# Fitting a helical minibinder to bacterial cytidine deaminase

This site on bacterial cytidine deaminase poses a problem of mixed chemistry. It is built mostly from loops, where aromatic rings sit among charged side chains and exposed backbone groups. A binder has to cover the greasy surfaces without stranding polar groups away from water. Every structure and binding outcome here is computed rather than measured.

Target sequence: MDGNTGGTALTQKHRELIEAARAATAQAYARYSGFRVGAALLSEQGNVYTGCNVENVSYPVGVCAERNAIGAAVRAEGPGLRVAAVAVVAFNRRDEPSACSPCGECRQAIREFSGSAEVIYMGREGDMTVRTIAELLPDAFGSG

Starting binder: SREEIEYELYQIEKMYDDFKYYYENGEPSPPFFEDLGSPFRQIAESGGFTREDLEDMLKFKKEEIRYLRRLLRQ

This is the structural model for those sequences.
Amino acid sequence: MDGNTGGTALTQKHRELIEAARAATAQAYARYSGFRVGAALLSEQGNVYTGCNVENVSYPVGVCAERNAIGAAVRAEGPGLRVAAVAVVAFNRRDEPSACSPCGECRQAIREFSGSAEVIYMGREGDMTVRTIAELLPDAFGSG
Amino acid sequence: SREEIEYELYQIEKMYDDFKYYYENGEPSPPFFEDLGSPFRQIAESGGFTREDLEDMLKFKKEEIRYLRRLLRQ
């Protein structure tokens, strides 16, 4: 008996955002790992912005897909941007889906623009998972 | 230029050693993990680097190192 108790059911809007994230992976700069990550951000205004990861030979300089998507959204909507949802997908060198959730830096970057944004990502079991940014950052951090 | 190739080789060799450690130990070393940028750390924390993925990456990096070393031996 396989008790699959994971994940919130995906809505149509979630699926559209996932597909936008998948399409964005095509342009990823993943020279070093070969892992292409794409992100799609839905603003509260209803607009979609995408980003892909940009690797660097100096690891700390690399920029995740989510932060690139946020950059695009802020450029388009300005400092008043509010984020409704972010989807993240990743594919390995063989174009197989890979487990990928936002890292702590990207979670904090998303949190800056919404305390309740949905985050849609592939979990360790390979299924798409929906969580809120609050669930992904459960500990309160002093924001100064 | 020769200096550019030497710089790239040094960085790729470091990257190879870091991922070889990860492959051999099942997790990145603490200094390497702290040095990871968002793209690498994100995948590592998510468990996305399988042993097969690490084997592929190491093979690719070894080929890259051979190529760069060949350029330097001209």

The binder has 74 residues and four helices. Each step alters the reference, meaning the best design so far, which at first is the starting binder.

## Step 1: Q42W/G48F

With Q42W/G48F, the binder is expected to bind less tightly. In the reference, Gln42 on helix 3 hydrogen-bonds to the target's Glu66 and Ser101 backbone, while the backbone of loop residue Gly48 bonds to target Ser98. The variant has no reliable placement, so its contacts are unknown. The large rings may not fit, but neither change can be blamed alone.

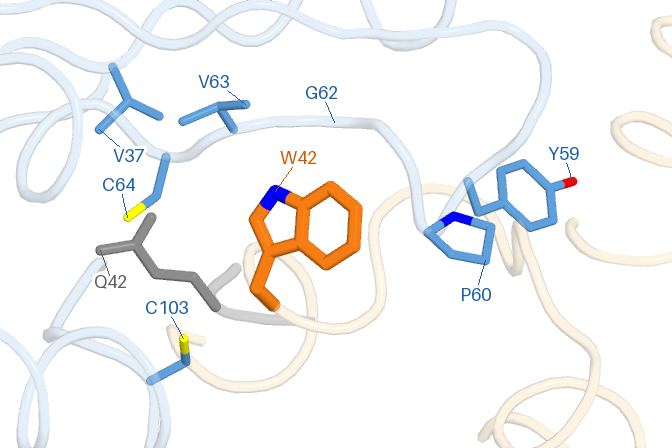
Q42W overlaid on the reference pose near target Val63, Cys64 and Cys103, with the old side chain gray, the new one orange and target residues blue. In every panel, a dashed line is a polar contact in that particular model; some don't hold up in repeat predictions, and the text doesn't count them.

## Step 2: Y7M

For Y7M, the prediction is about the same binding. Tyr7 on helix 1 only grazes target Val57, and methionine finds no lasting partner, so there is probably little to lose. Binder Ser38 also lets go of target Cys64 and Glu105 without evident cost.

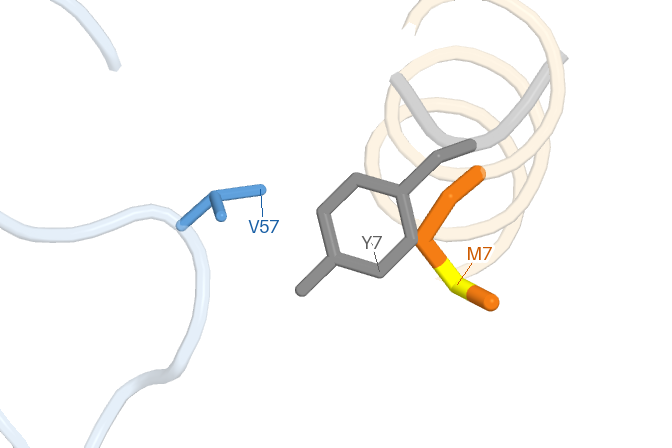
Y7M beside target Val57.

## Step 3: K14R/E45D

The K14R/E45D variant keeps its predicted affinity. On helix 1, Lys14 skims target Tyr59, whereas arginine hydrogen-bonds to the Val57 backbone. On helix 3, shortening Glu45 removes a faint contact with target Cys103 and Gly104. Gains and losses may simply cancel.

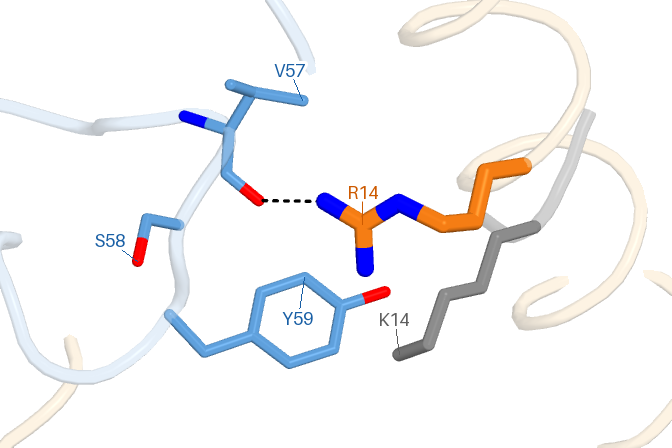
K14R with target Val57, Ser58 and Tyr59.

## Step 4: F40D

In the model, the F40D variant associates about as readily as the reference. Phe40 on helix 3 rests against target Ser33, Glu55 and Tyr59. Aspartate retains only Tyr59 but adds a hydrogen bond to it, which may make up for the missing ring.

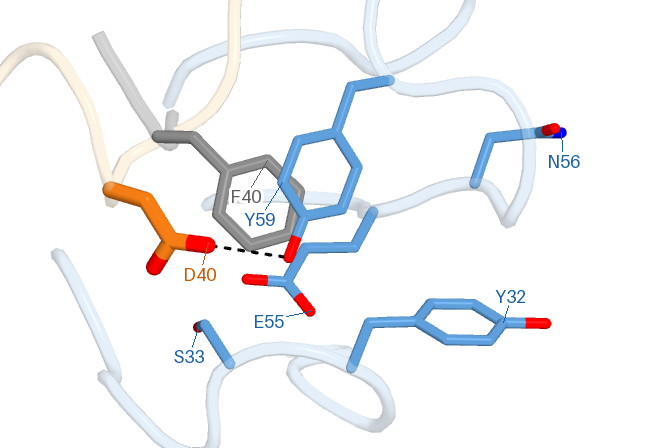
F40D among target Tyr32, Ser33, Glu55 and Tyr59.

## Step 5: Y7F/G48Q

With Y7F/G48Q, binding is expected to weaken. The variant cannot be placed with confidence, leaving the fate of Tyr7's light touch on target Val57 and Gly48's bond to target Ser98 unknown. Both variants lacking Gly48 fare worse, suggesting that this loop needs glycine's small size or backbone freedom, though each carries another change.

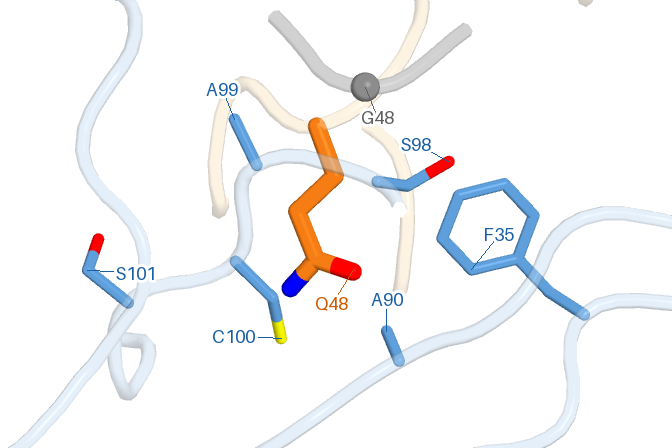
G48Q with target Phe35 and Ser98 through Ser101.

## Step 6: E8L/L36W

For E8L/L36W, computed binding comes out about the same. Leucine on helix 1 gives up Glu8's salt bridge to target Arg31 and only brushes its surroundings. Tryptophan on helix 2 lies against target Tyr59, which Leu36 hardly reaches. The added packing may offset the lost charge pair, or neither may matter much.

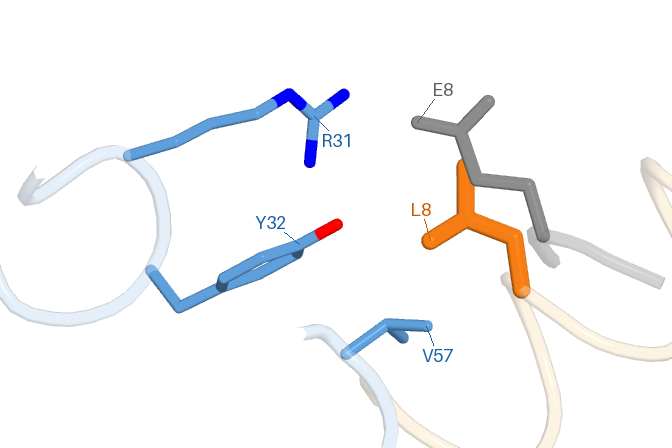
E8L near target Arg31, Tyr32 and Val57.

## Step 7: E8Y

The E8Y variant is predicted to keep its affinity. Tyrosine trades the salt bridge with target Arg31 for packing against Val57. Together with the previous step, this suggests that the bridge is dispensable, as charge pairs competing with water often are. The starting binder remains the reference.

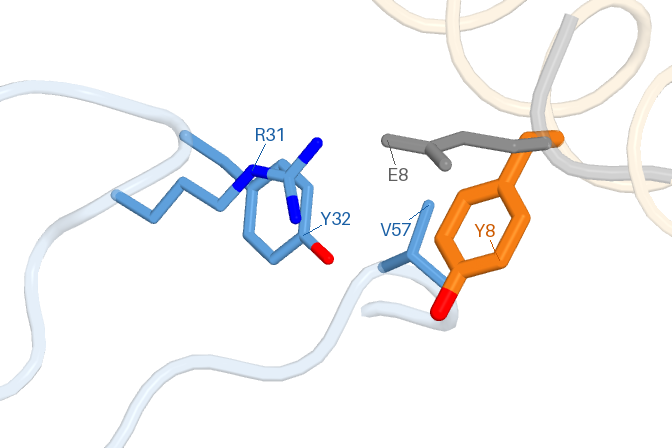
E8Y with target Arg31, Tyr32 and Val57.

## Step 8: L36M

The L36M variant is modelled to associate far more readily, and it becomes the reference. Yet methionine, like leucine, only grazes target Tyr59 from helix 2. Elsewhere, binder Asp35 gains contact with target Pro60, binder Gln42 leaves target Ser101 and gains Cys103, and binder Gly37 loses its backbone bond to target Tyr59. The flexible, unbranched side chain may let the binder settle differently, but the contacts do not explain so large a gain.

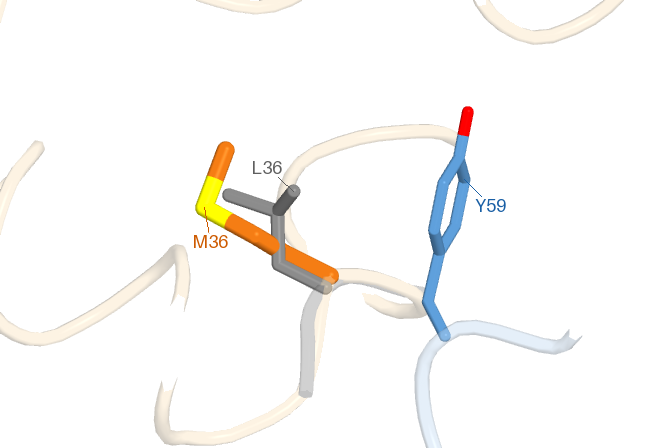
L36M beside target Tyr59.

## Step 9: M36F/P39F/M57F

With M36F/P39F/M57F, the binder is expected to bind far less tightly. Phe36 makes fuller contact with target Tyr59, and Phe57 on helix 4 still meets target Ser33. On helix 3, Pro39 sits against target Gly62 and Val63, whereas phenylalanine lies against Ser33, Phe35 and Glu55. Binder Asp18 and Phe32 both lose target Tyr59, so the combined bulk may disturb the fit.

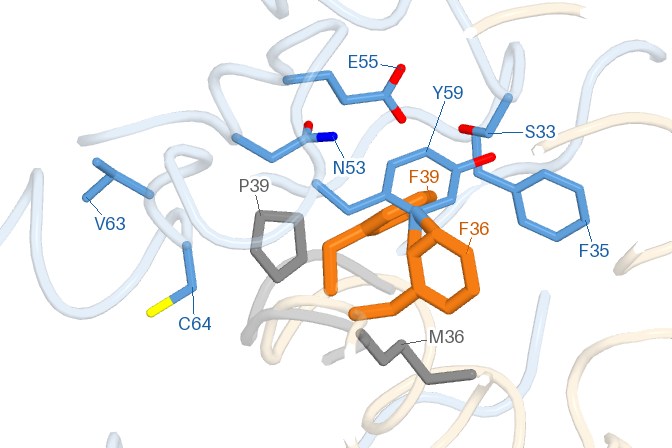
P39F and M36F with target Ser33, Phe35, Glu55 and Tyr59.

## Step 10: Q42S/S46V

For Q42S/S46V, both on helix 3, the prediction is poorer binding. Ser42 bonds to the target backbone at Ser101 and Cys103 but loses glutamine's bond to Glu66. Val46 still meets target Ala99 and Cys100, but lacks the hydroxyl that suits hydrogen bonding to Ser101. Losing those polar partners is a plausible cost, though the changes are not tested separately.

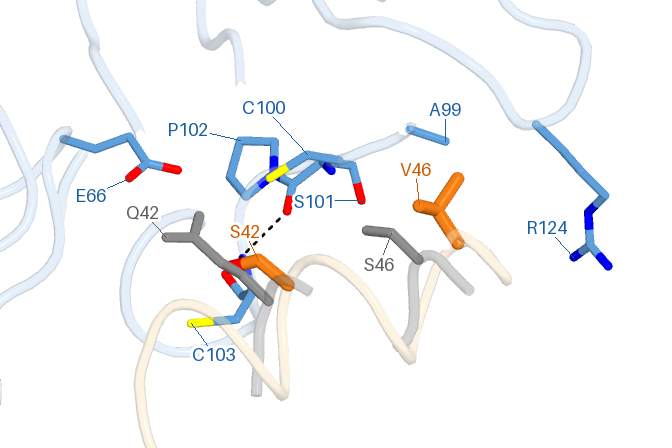
Q42S and S46V with target Glu66 and Ala99 through Cys103.

## Step 11: F49V/D53V

The F49V/D53V variant suffers a large loss of predicted affinity. Loop residue Phe49 and Asp53 on helix 4 both lie against target Phe35, as do the valines. However, Asp53's hydrogen bond to target Asn92 disappears, along with Gly48's to target Ser98. Valine offers less surface than a ring and no polar group, and either deficit could matter.

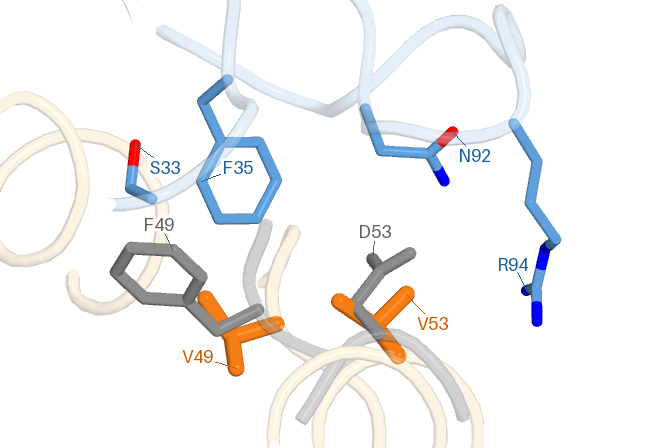
D53V and F49V with target Ser33, Phe35, Asn92 and Arg94.

## Step 12: P39I/F40Y/K61R

The P39I/F40Y/K61R variant is computed to associate more readily, and these changes join Met36 in the reference. Ile39 keeps proline's contacts with target Gly62 and Val63 and extends to Asn53, Glu55 and Cys64. Tyr40 preserves ring packing against target Ser33 and Tyr59 while hydrogen-bonding to Glu55. Arg61 on helix 4 repeats lysine's contacts, including the bond to the target's Tyr32 backbone. A snugger helix 3 is a likely explanation, although no single change can take the credit.

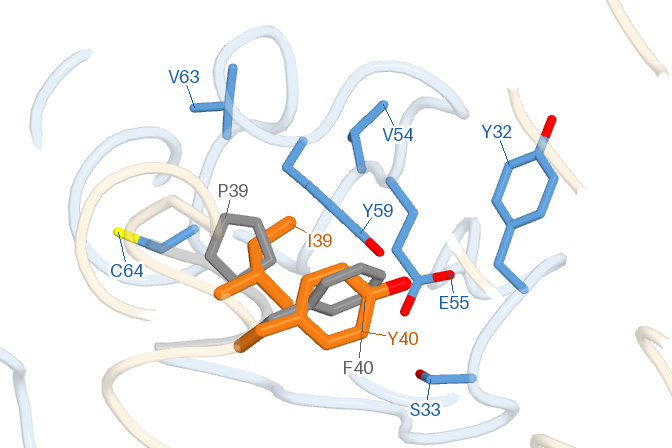
P39I and F40Y among target Ser33, Glu55, Tyr59, Val63 and Cys64.

## Step 13: Y40Q

With Y40Q, binding is expected to be far weaker. Glutamine scarcely reaches target Ser33, Glu55 and Tyr59, forfeiting tyrosine's packing and hydrogen bond. Since aspartate is tolerated here in the starting binder, a ring is not always required. The position may instead need firm contact with Tyr59, or its needs may depend on the neighboring changes.

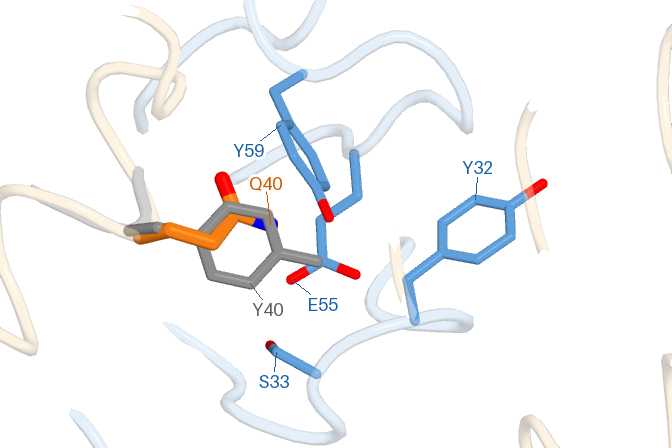
Y40Q with target Tyr32, Ser33, Glu55 and Tyr59.

## Step 14: F49D

For F49D, predicted binding is far worse. Phe49 rests against target Phe35, whereas aspartate hardly touches it, and a small charged group is a poor partner for a nonpolar ring. Farther away, binder Ile12 loses target Tyr32, and binder Asp18 and Phe32 lose target Tyr59. This isolated change suggests that Phe49 helps seat the whole binder, consistent with step 11.

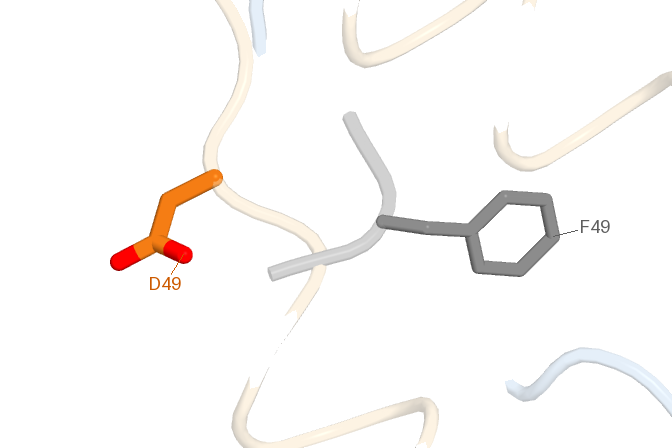
F49D, with the reference binder overlaid on the variant's pose and no target residue near enough to draw.

## Step 15: F19W/F32R/E52Y

The F19W/F32R/E52Y variant loses a great deal of predicted affinity. Position 19 on helix 1 stays at the fringe of target Tyr59. On helix 2, Phe32 packs against that tyrosine, but arginine holds no stable contact. On helix 4, Tyr52 only skims target Arg94, where glutamate lies snugly. Losing the Phe32 ring is a reasonable suspect, though not an isolated one.

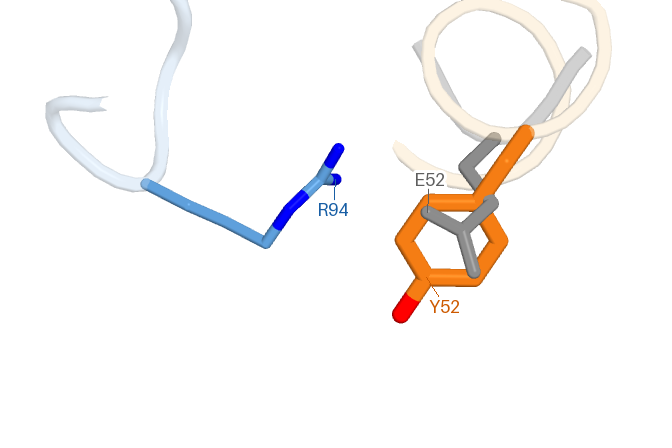
E52Y beside target Arg94.

## Step 16: A44V/E52R

In the model, the A44V/E52R variant associates more readily, and it becomes the reference. Neither alanine nor valine at position 44 on helix 3 steadily touches the target. Arg52 keeps the packing against target Arg94 but brings like charges together. Binder Tyr40 loses its bond to target Glu55, and binder Arg41 and Asp53 lose salt bridges to target Glu105 and Arg94, respectively. These contacts do not account for the gain; better packing within the binder is only a guess.

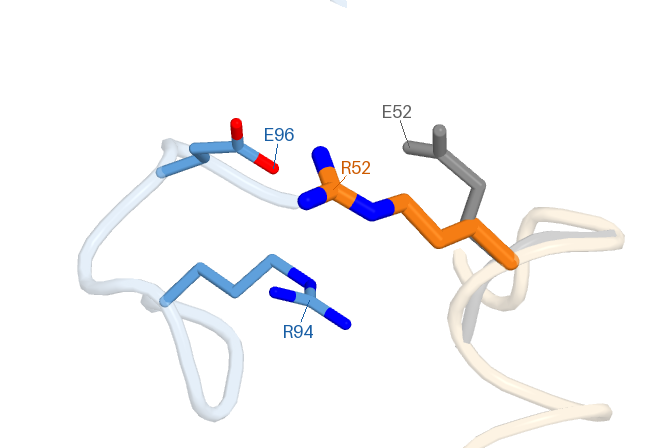
E52R near target Arg94 and Glu96.

## The resulting design

The best design carries L36M/P39I/F40Y/A44V/E52R/K61R. It is predicted to bind far better than the starting binder, and its interface is modelled with confidence.

Final sequence: SREEIEYELYQIEKMYDDFKYYYENGEPSPPFFEDMGSIYRQIVESGGFTRRDLEDMLKFRKEEIRYLRRLLRQ

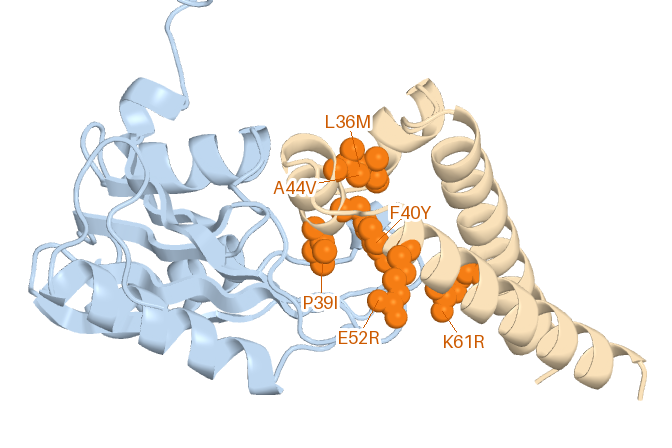
The final complex, with the target pale blue, the binder pale orange and side chains that differ from the start as orange spheres.

## What this target wants

The predictions favor nonpolar cover for the target's aromatic rings. Binder Ile12 and Met15 lie against target Tyr32 and Val57, while binder Met15, Phe32 and Tyr40 gather around target Tyr59. Binder Ile43 and Phe49 meet target Phe35. Single changes give the clearest support to phenylalanine at 49, tyrosine at 40 in the later design, and methionine at 36, whose benefit remains unexplained. Isoleucine at 39, valine at 44 and arginines at 52 and 61 are favored only as parts of combinations.

Along the target's loop from Asn92 to Ser101, the predictions favor small residues able to hydrogen-bond: binder Ser46, Gly48 through its backbone, and Asp53. Gln42 also seems worth keeping, although all this evidence comes from paired changes. Binder positions 7 and 8 look more tolerant.

The models argue against aspartate at 49, glutamine at 40, and the bulky aromatic combinations tried in and around helix 3. They also caution against judging by salt bridges alone, since predicted binding can hold or even improve as those are lost.